Reshaping a nanobody against a MarR-type helix-turn-helix protein

The most distinctive residue of this site is a glutamine on a helix near the target's C-terminus, which the starting nanobody approached with framework and loop residues alike. The target is an HTH marR-type domain-containing protein from Streptomycetaceae, possibly just one domain of it. All the structures and binding effects described here were predicted by computation, and none was measured.

Target sequence: MGGVPEAHTGWTFLTNHARVLATIAEDHTVRIRDIAAHCRLTERSVQNIISDLERDGYLTHTREGRSNIYRVAPDRSLRHPADQQSTVSDLLSLLAQHDSMRPEHP

Starting nanobody: QVQLVESGGGLVQAGGSLRLSCAASGRTFSRYVFAWFRQAPGKEREFVAAVFRGGGTLYADSVKGRFTISRDNAKNTVFLQMNSLKPEDTAVYYCAATIVRYDGGNYRPSVYWGQGTQVTVSS

This is the structural model for those sequences.
Amino acid sequence: MGGVPEAHTGWTFLTNHARVLATIAEDHTVRIRDIAAHCRLTERSVQNIISDLERDGYLTHTREGRSNIYRVAPDRSLRHPADQQSTVSDLLSLLAQHDSMRPEHP
Amino acid sequence: QVQLVESGGGLVQAGGSLRLSCAASGRTFSRYVFAWFRQAPGKEREFVAAVFRGGGTLYADSVKGRFTISRDNAKNTVFLQMNSLKPEDTAVYYCAATIVRYDGGNYRPSVYWGQGTQVTVSS
Repeated sequence: MGGVPEAHTGWTFLTNHARVLATIAEDHTVRIRDIAAHCRLTERSVQNIISDLERDGYLTHTREGRSNIYRVAPDRSLRHPADQQSTVSDLLSLLAQHDSMRPEHP
Repeated sequence: QVQLVESGGGLVQAGGSLRLSCAASGRTFSRYVFAWFRQAPGKEREFVAAVFRGGGTLYADSVKGRFTISRDNAKNTVFLQMNSLKPEDTAVYYCAATIVRYDGGNYRPSVYWGQGTQVTVSS
């Protein structure tokens, strides 16, 4: 299991793990180099985050040729004992709201 | 699709309270995650609070303990109860709604925004 999610400001749902998961959820065939560019992370960091997410059951992948095909678990609960029920799908919704309020940039 | 109309804003003295409402029209209210965001002059829009489809909530640290978000699925309305208001809470408050659809292996969020309601907290 990765770190304990914090139910505080937006930084909990803006963590690098949450942003990588959301990127994959929106494009299940995304390449690691493109995740890294989008999230402003190194490819090594992205690989480590994906490994954490898979270990914790938030996503899986299969290899198809030279590409990864991901599957996100949208109904998996986020582990916040003090938070009322929230799921990966709820997290994706919040991140989309946050992203839609930001000015467009590269 | 959903249309969102905020109301309940106004001028209030520090320490006072206001209750904002976000009336949602359209179908499938229960499928949306709702949130309140706010934007003060010259600042970026920032997250305030969210209420999930199952009723769970999340708050920004700056409002936790003072603000309460809720939803009434029977009235298609989201509320933000704001207590112990401070001048720093002065902003335009926006209601947001997101629904996530599954399409060809991908999750596709659609985000809808209201036009906002002004809250001004005087010292």

Numbering runs sequentially along each chain rather than following an antibody scheme. The glutamine is target Q97, and it made hydrogen bonds with the binder's T98 and the backbone of its V33. The rest of its helix, from about D90 to M101, lay against CDR1, CDR2, CDR3 and the framework. CDR3 also reached a second patch formed by target A25, E26, H28 and P74. Each candidate was made from the best design so far and compared with it.

The first candidate combined L58→Y in CDR2 with V100→M in CDR3, and the pair was expected to improve binding. Binder L58 had packed against target F13, whereas the tyrosine found no consistent partner. V100 had rested on target S93, and the longer, more flexible methionine brushed S89, L92 and S93. These light contacts do not really explain the gain, and neither mutation can be credited alone. Both were carried forward.

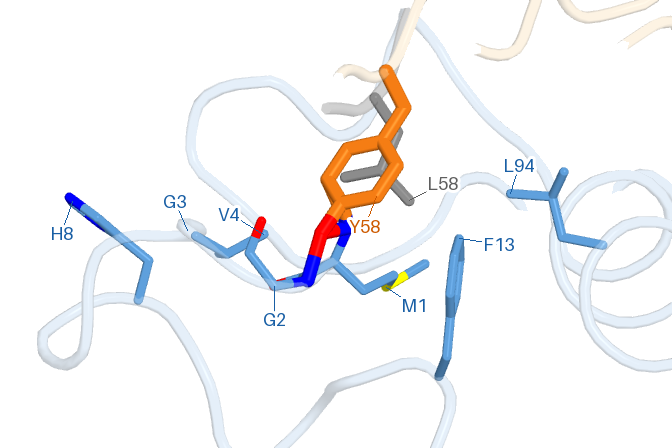
L58→Y near target residues including F13 and L94, with the old side chain in gray, the new one in orange and the target's residues in blue. Each close-up shows one of several predicted models, with close polar atoms joined by dashes; the text goes by what most predictions agree on, which may be fewer bonds.

With Y58→R and Y107→R together, the predicted affinity fell sharply. Binder Y58 had no stable contact to lose, but Y107 in CDR3 packed against target A25, V72 and P74 and shared a backbone hydrogen bond with A25. The candidate could not be placed reliably on the target, so there were no new contacts to read. A charged side chain seems a poor match for that nonpolar patch, although this pair alone could not assign the blame. Both tyrosines stayed.

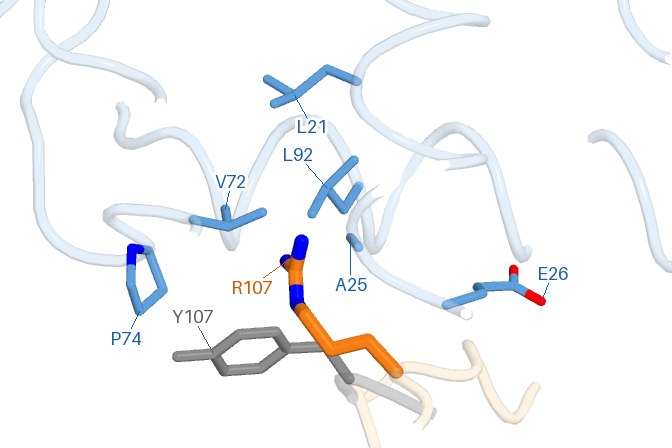
Y107→R laid onto the earlier design's pose, with target A25, V72, P74 and their neighbors.

It seemed from the modelling that G105→L, in CDR3, left affinity lower. The glycine had only grazed target A25 and H28. Leucine packed on H28 and hydrogen-bonded to it through the backbone, while binder Y107 lost its contact with target V72. Gaining contacts at the mutated position was therefore not enough. Perhaps a branched, greasy side chain sat awkwardly in this part of the loop, and the mutation was dropped.

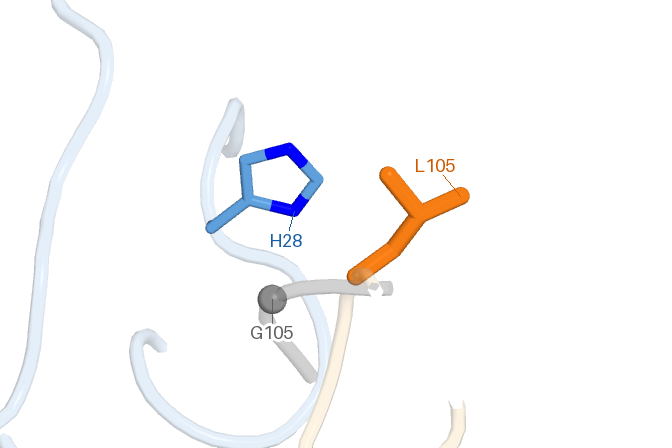
G105→L beside target H28.

Y58→L with N106→G likely disfavored complex formation, according to the prediction. The restored leucine made only a glancing contact with target L94. Binder N106 in CDR3 had packed against target E26 and D27 and made two hydrogen bonds to H28, one of them to its backbone. Glycine, with no side chain to offer, merely skimmed A25, E26 and H28, and Y107 again slipped off V72. The missing hydrogen bonds are a plausible cause, but the reversal at position 58 may have contributed. Neither was kept.

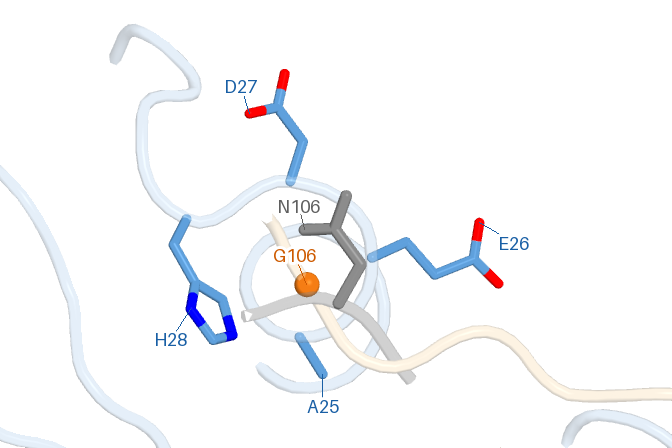
N106→G with target A25, E26, D27 and H28.

With Y58→F and Y107→R, the modelled binder appeared to bind the target far less tightly. No trustworthy arrangement of the complex emerged. Phenylalanine removed only a hydroxyl from a binder residue that had no regular partner, while arginine replaced the ring lying on target A25, V72 and P74. Suspicion thus fell on position 107, and the best design so far was unchanged.

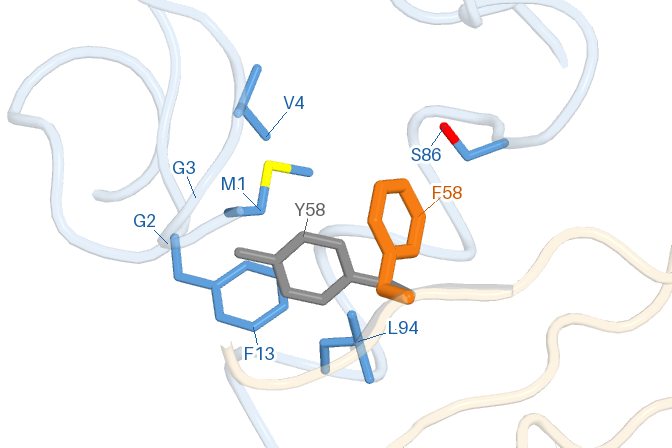
Y58→F laid onto the earlier design's pose, with target residues including F13, S86 and L94.

G105→N was expected to leave binding about as it was. Where glycine had lightly touched target A25 and H28, asparagine packed on H28 and formed a hydrogen bond with it. Binder Y107 lost V72 here too, so that loss alone probably did not explain the leucine result. A polar amide may suit the histidine's surroundings better than leucine does, but it brought no net benefit, and glycine stayed.

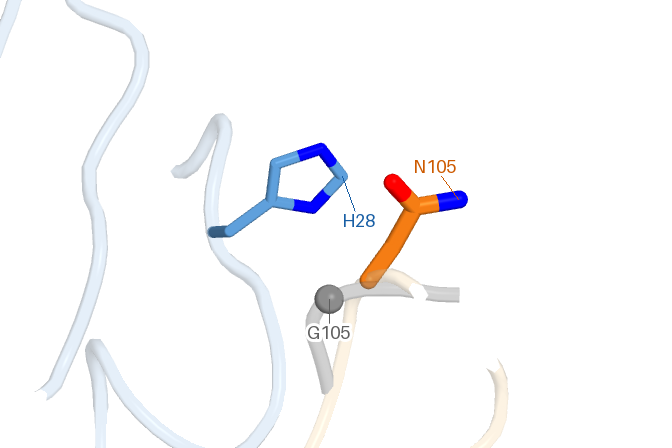
G105→N beside target H28.

With R53→T in CDR2, the computed affinity stayed roughly where it was. The arginine had been in marginal contact with target S89 and D90, and threonine kept only a faint contact with D90. An arginine near an aspartate can look important, but in this design the pair was scarcely engaged, which may be why removing the charge mattered so little. R53 was retained.

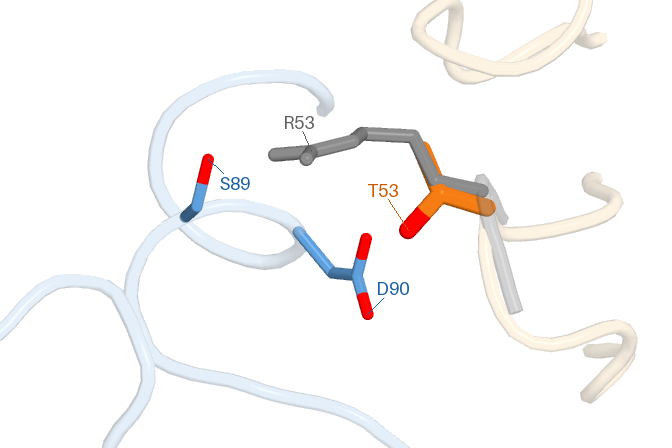
R53→T with target S89 and D90.

Y107→R on its own seemed to leave the predicted affinity much lower. Once more there was no dependable model of the complex, and this time the mutation was isolated, so it was sufficient to account for both earlier collapses. The tyrosine had laid a flat ring against target A25, V72 and P74. Arginine can still make a backbone hydrogen bond, which suggests that the ring's packing was what mattered. The tyrosine was kept.

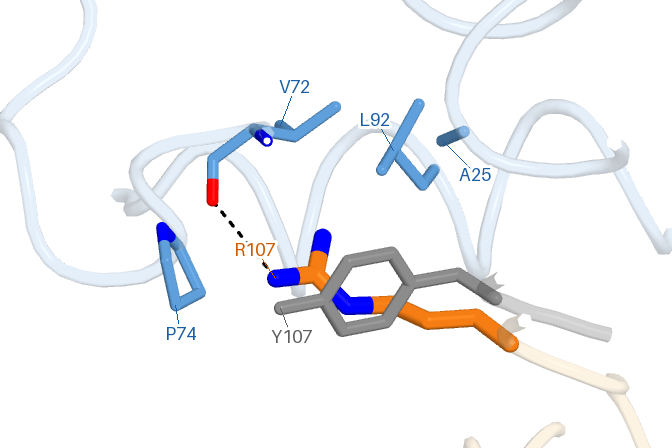
Y107→R with target A25, V72, P74 and L92.

F52→V, in CDR2, likely favored complex formation in the prediction. Phenylalanine had covered target S86, D90 and L94, and valine packed only on D90. The neighbors made up the difference: binder V33 and Y58 both reached L94, and Y58 gained a hydrogen bond to S86, although binder A96 lost contact with target Q97. My reading is that the large ring had been in the way, and that trimming it let the tyrosine settle against the target. This became the best design so far.

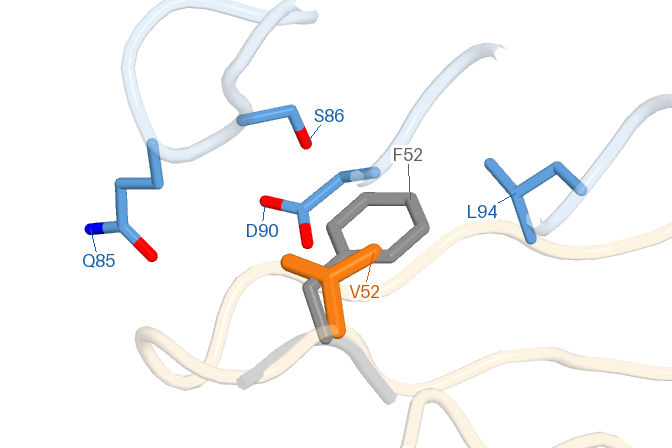
F52→V with target Q85, S86, D90 and L94.

With G104→P in CDR3, the binder was predicted to bind much less tightly. The glycine had only brushed target H28, and the proline version yielded no reliable complex. So small a contact hardly explains so large a loss. Glycine allows backbone angles that proline forbids, so the mutation may have distorted the loop that presents binder N106 and Y107. It was discarded.

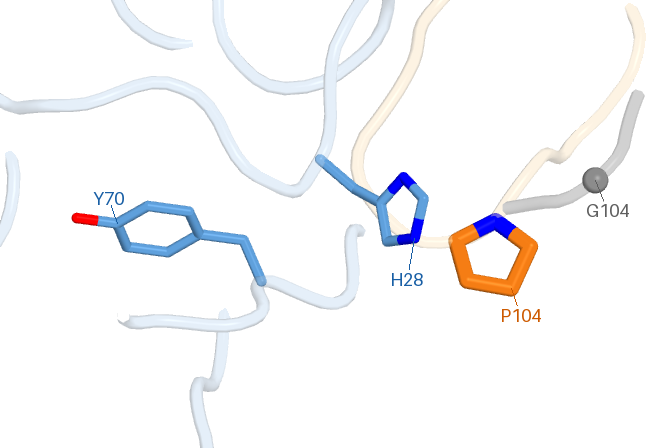
G104→P laid onto the earlier design's pose, with target H28 and Y70.

Y107→P was expected to weaken binding severely. Again the binder could not be positioned with confidence. Proline lacks the aromatic ring that had covered target A25, V72 and P74, and it also has no backbone NH, which could compromise the hydrogen bond to A25. With two such different replacements faring badly, the simplest inference is that this patch needs the ring. Y107 remained.

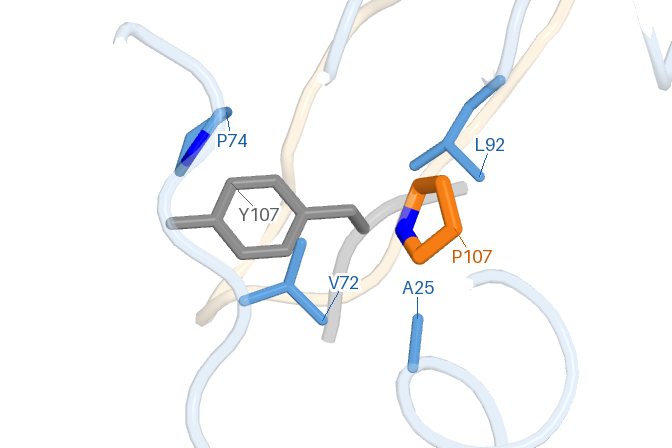
Y107→P with target A25, V72, P74 and L92.

With G54→A in CDR2, the predicted affinity rose. The glycine had no lasting contact with the target, and alanine just reached target Q85. That touch seems too slight to be the whole explanation, and the methyl group may also have steadied the loop. In the resulting model, binder R53 formed a salt bridge with target D90 and a hydrogen bond with T87, the backbone of G56 bonded to Q85, and Y58 engaged D83 as well as S86. The mutation was carried forward.

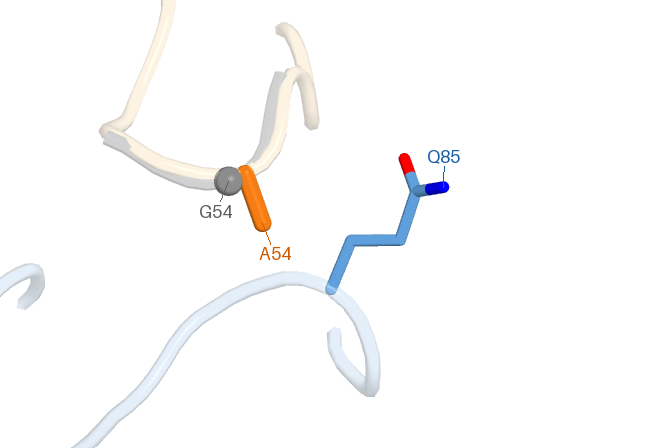
G54→A beside target Q85.

The calculation suggested that G105→L with N106→V left affinity far lower. This time the leucine only grazed target H28, much as glycine had. Valine still packed on E26 and also on H28, but it could not reproduce the asparagine's two hydrogen bonds, and binder Y107 lost its packing on target A25. Leucine had already been unfavorable in an earlier design, so the damage cannot be pinned on valine alone. Both were dropped.

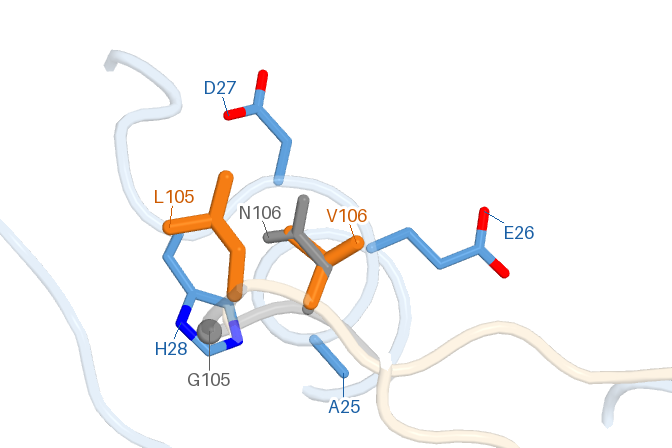
G105→L and N106→V with target A25, E26, D27 and H28.

Y58→S with A97→E was predicted to disfavor complex formation strongly. By now binder Y58 hydrogen-bonded to target D83 and S86 and packed on D83 and L94, while binder A97, at the base of CDR3, lightly touched target Q97. The candidate gave no credible bound structure. Serine is probably too short to replace the tyrosine, and glutamate may have forced bulk and charge into a tight spot. Either could have been responsible, and neither was kept.

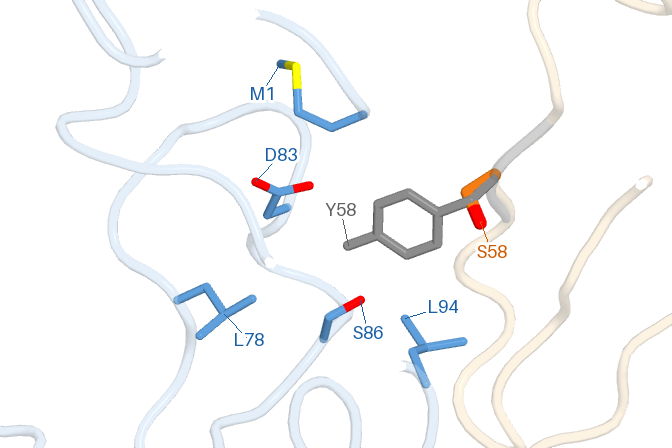
Y58→S laid onto the earlier design's pose, with target residues including D83, S86 and L94.

With P109→V in CDR3, the binder appeared in the model to bind far less tightly. Proline had packed on both target E26 and A96, bridging the two patches, and valine kept only A96. More distant contacts also disappeared: binder F37 with target M101, V52 with S86, and Y58's packing on D83. Such scattered losses suggest that the rigid proline helped set the angle of the whole binder. It was left in place.

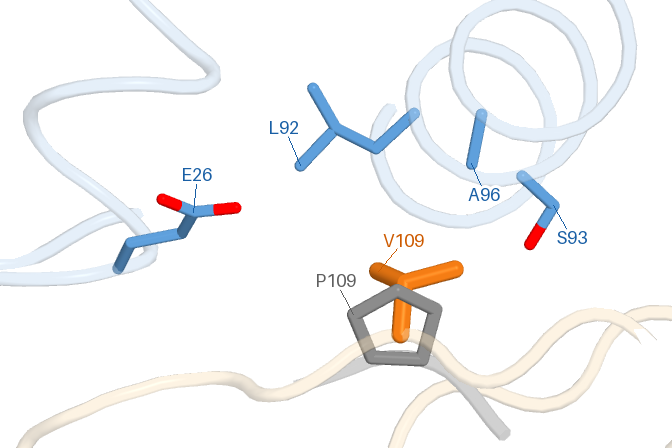
P109→V with target E26, L92, S93 and A96.

A97→T was expected to weaken binding greatly. Like alanine, threonine hardly touched target Q97, so the visible changes lay elsewhere. Binder T98 gained a hydrogen bond to the backbone of target S93 but lost its packing on Q97, and V52 lost S86. A larger, branched side chain may have shifted the base of CDR3, which would also fit the result with glutamate. Alanine stayed.

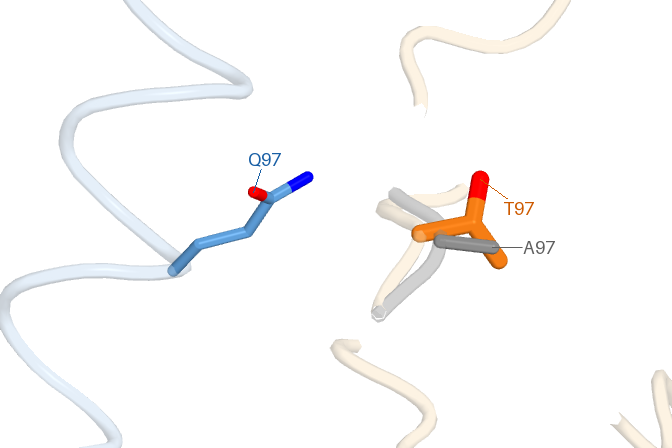
Binder A97→T beside target Q97.

The best design overall was the one obtained with G54→A, which also carried F52→V, L58→Y and V100→M. It was predicted to bind far better than the starting nanobody, with a confidently modelled interface.

Final nanobody: QVQLVESGGGLVQAGGSLRLSCAASGRTFSRYVFAWFRQAPGKEREFVAAVVRAGGTYYADSVKGRFTISRDNAKNTVFLQMNSLKPEDTAVYYCAATIMRYDGGNYRPSVYWGQGTQVTVSS

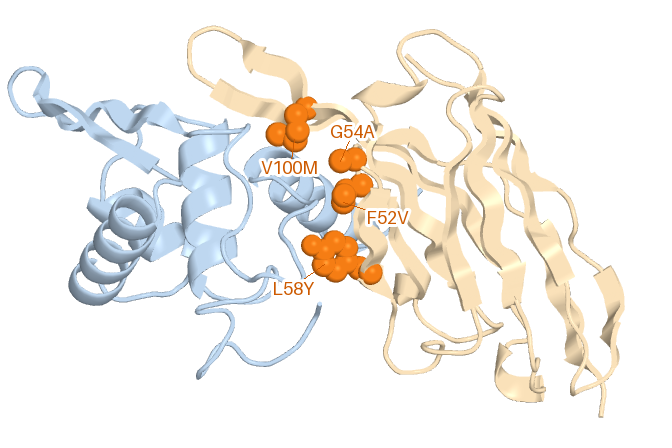
The whole final complex, with the target in pale blue, the binder in pale orange and the side chains that differ from the start as orange spheres.

For this target, the predictions favor a binder that holds both the Q97 helix and the patch around A25. Along the helix, the final design used V33 and T98 for hydrogen bonds to Q97, with F37, R45, F47, M100, V111 and W113 adding packing. Most of these were never varied, so their importance is inferred from contacts. At the second patch, the predictions favor tyrosine at binder position 107 against target A25, V72 and P74, and probably a hydrogen-bonding asparagine at 106 for H28. They also favor the proline at 109 between the patches, glycine at 104, and glycine or asparagine at 105.

Near target D83 to D90, the favored CDR2 has a compact valine at 52, alanine at 54 and a tyrosine at 58 that reaches D83, S86 and L94. The changes to avoid, on these predictions, are arginine or proline at binder position 107, proline at 104, leucine at 105, valine at 109, and probably anything larger than alanine at 97.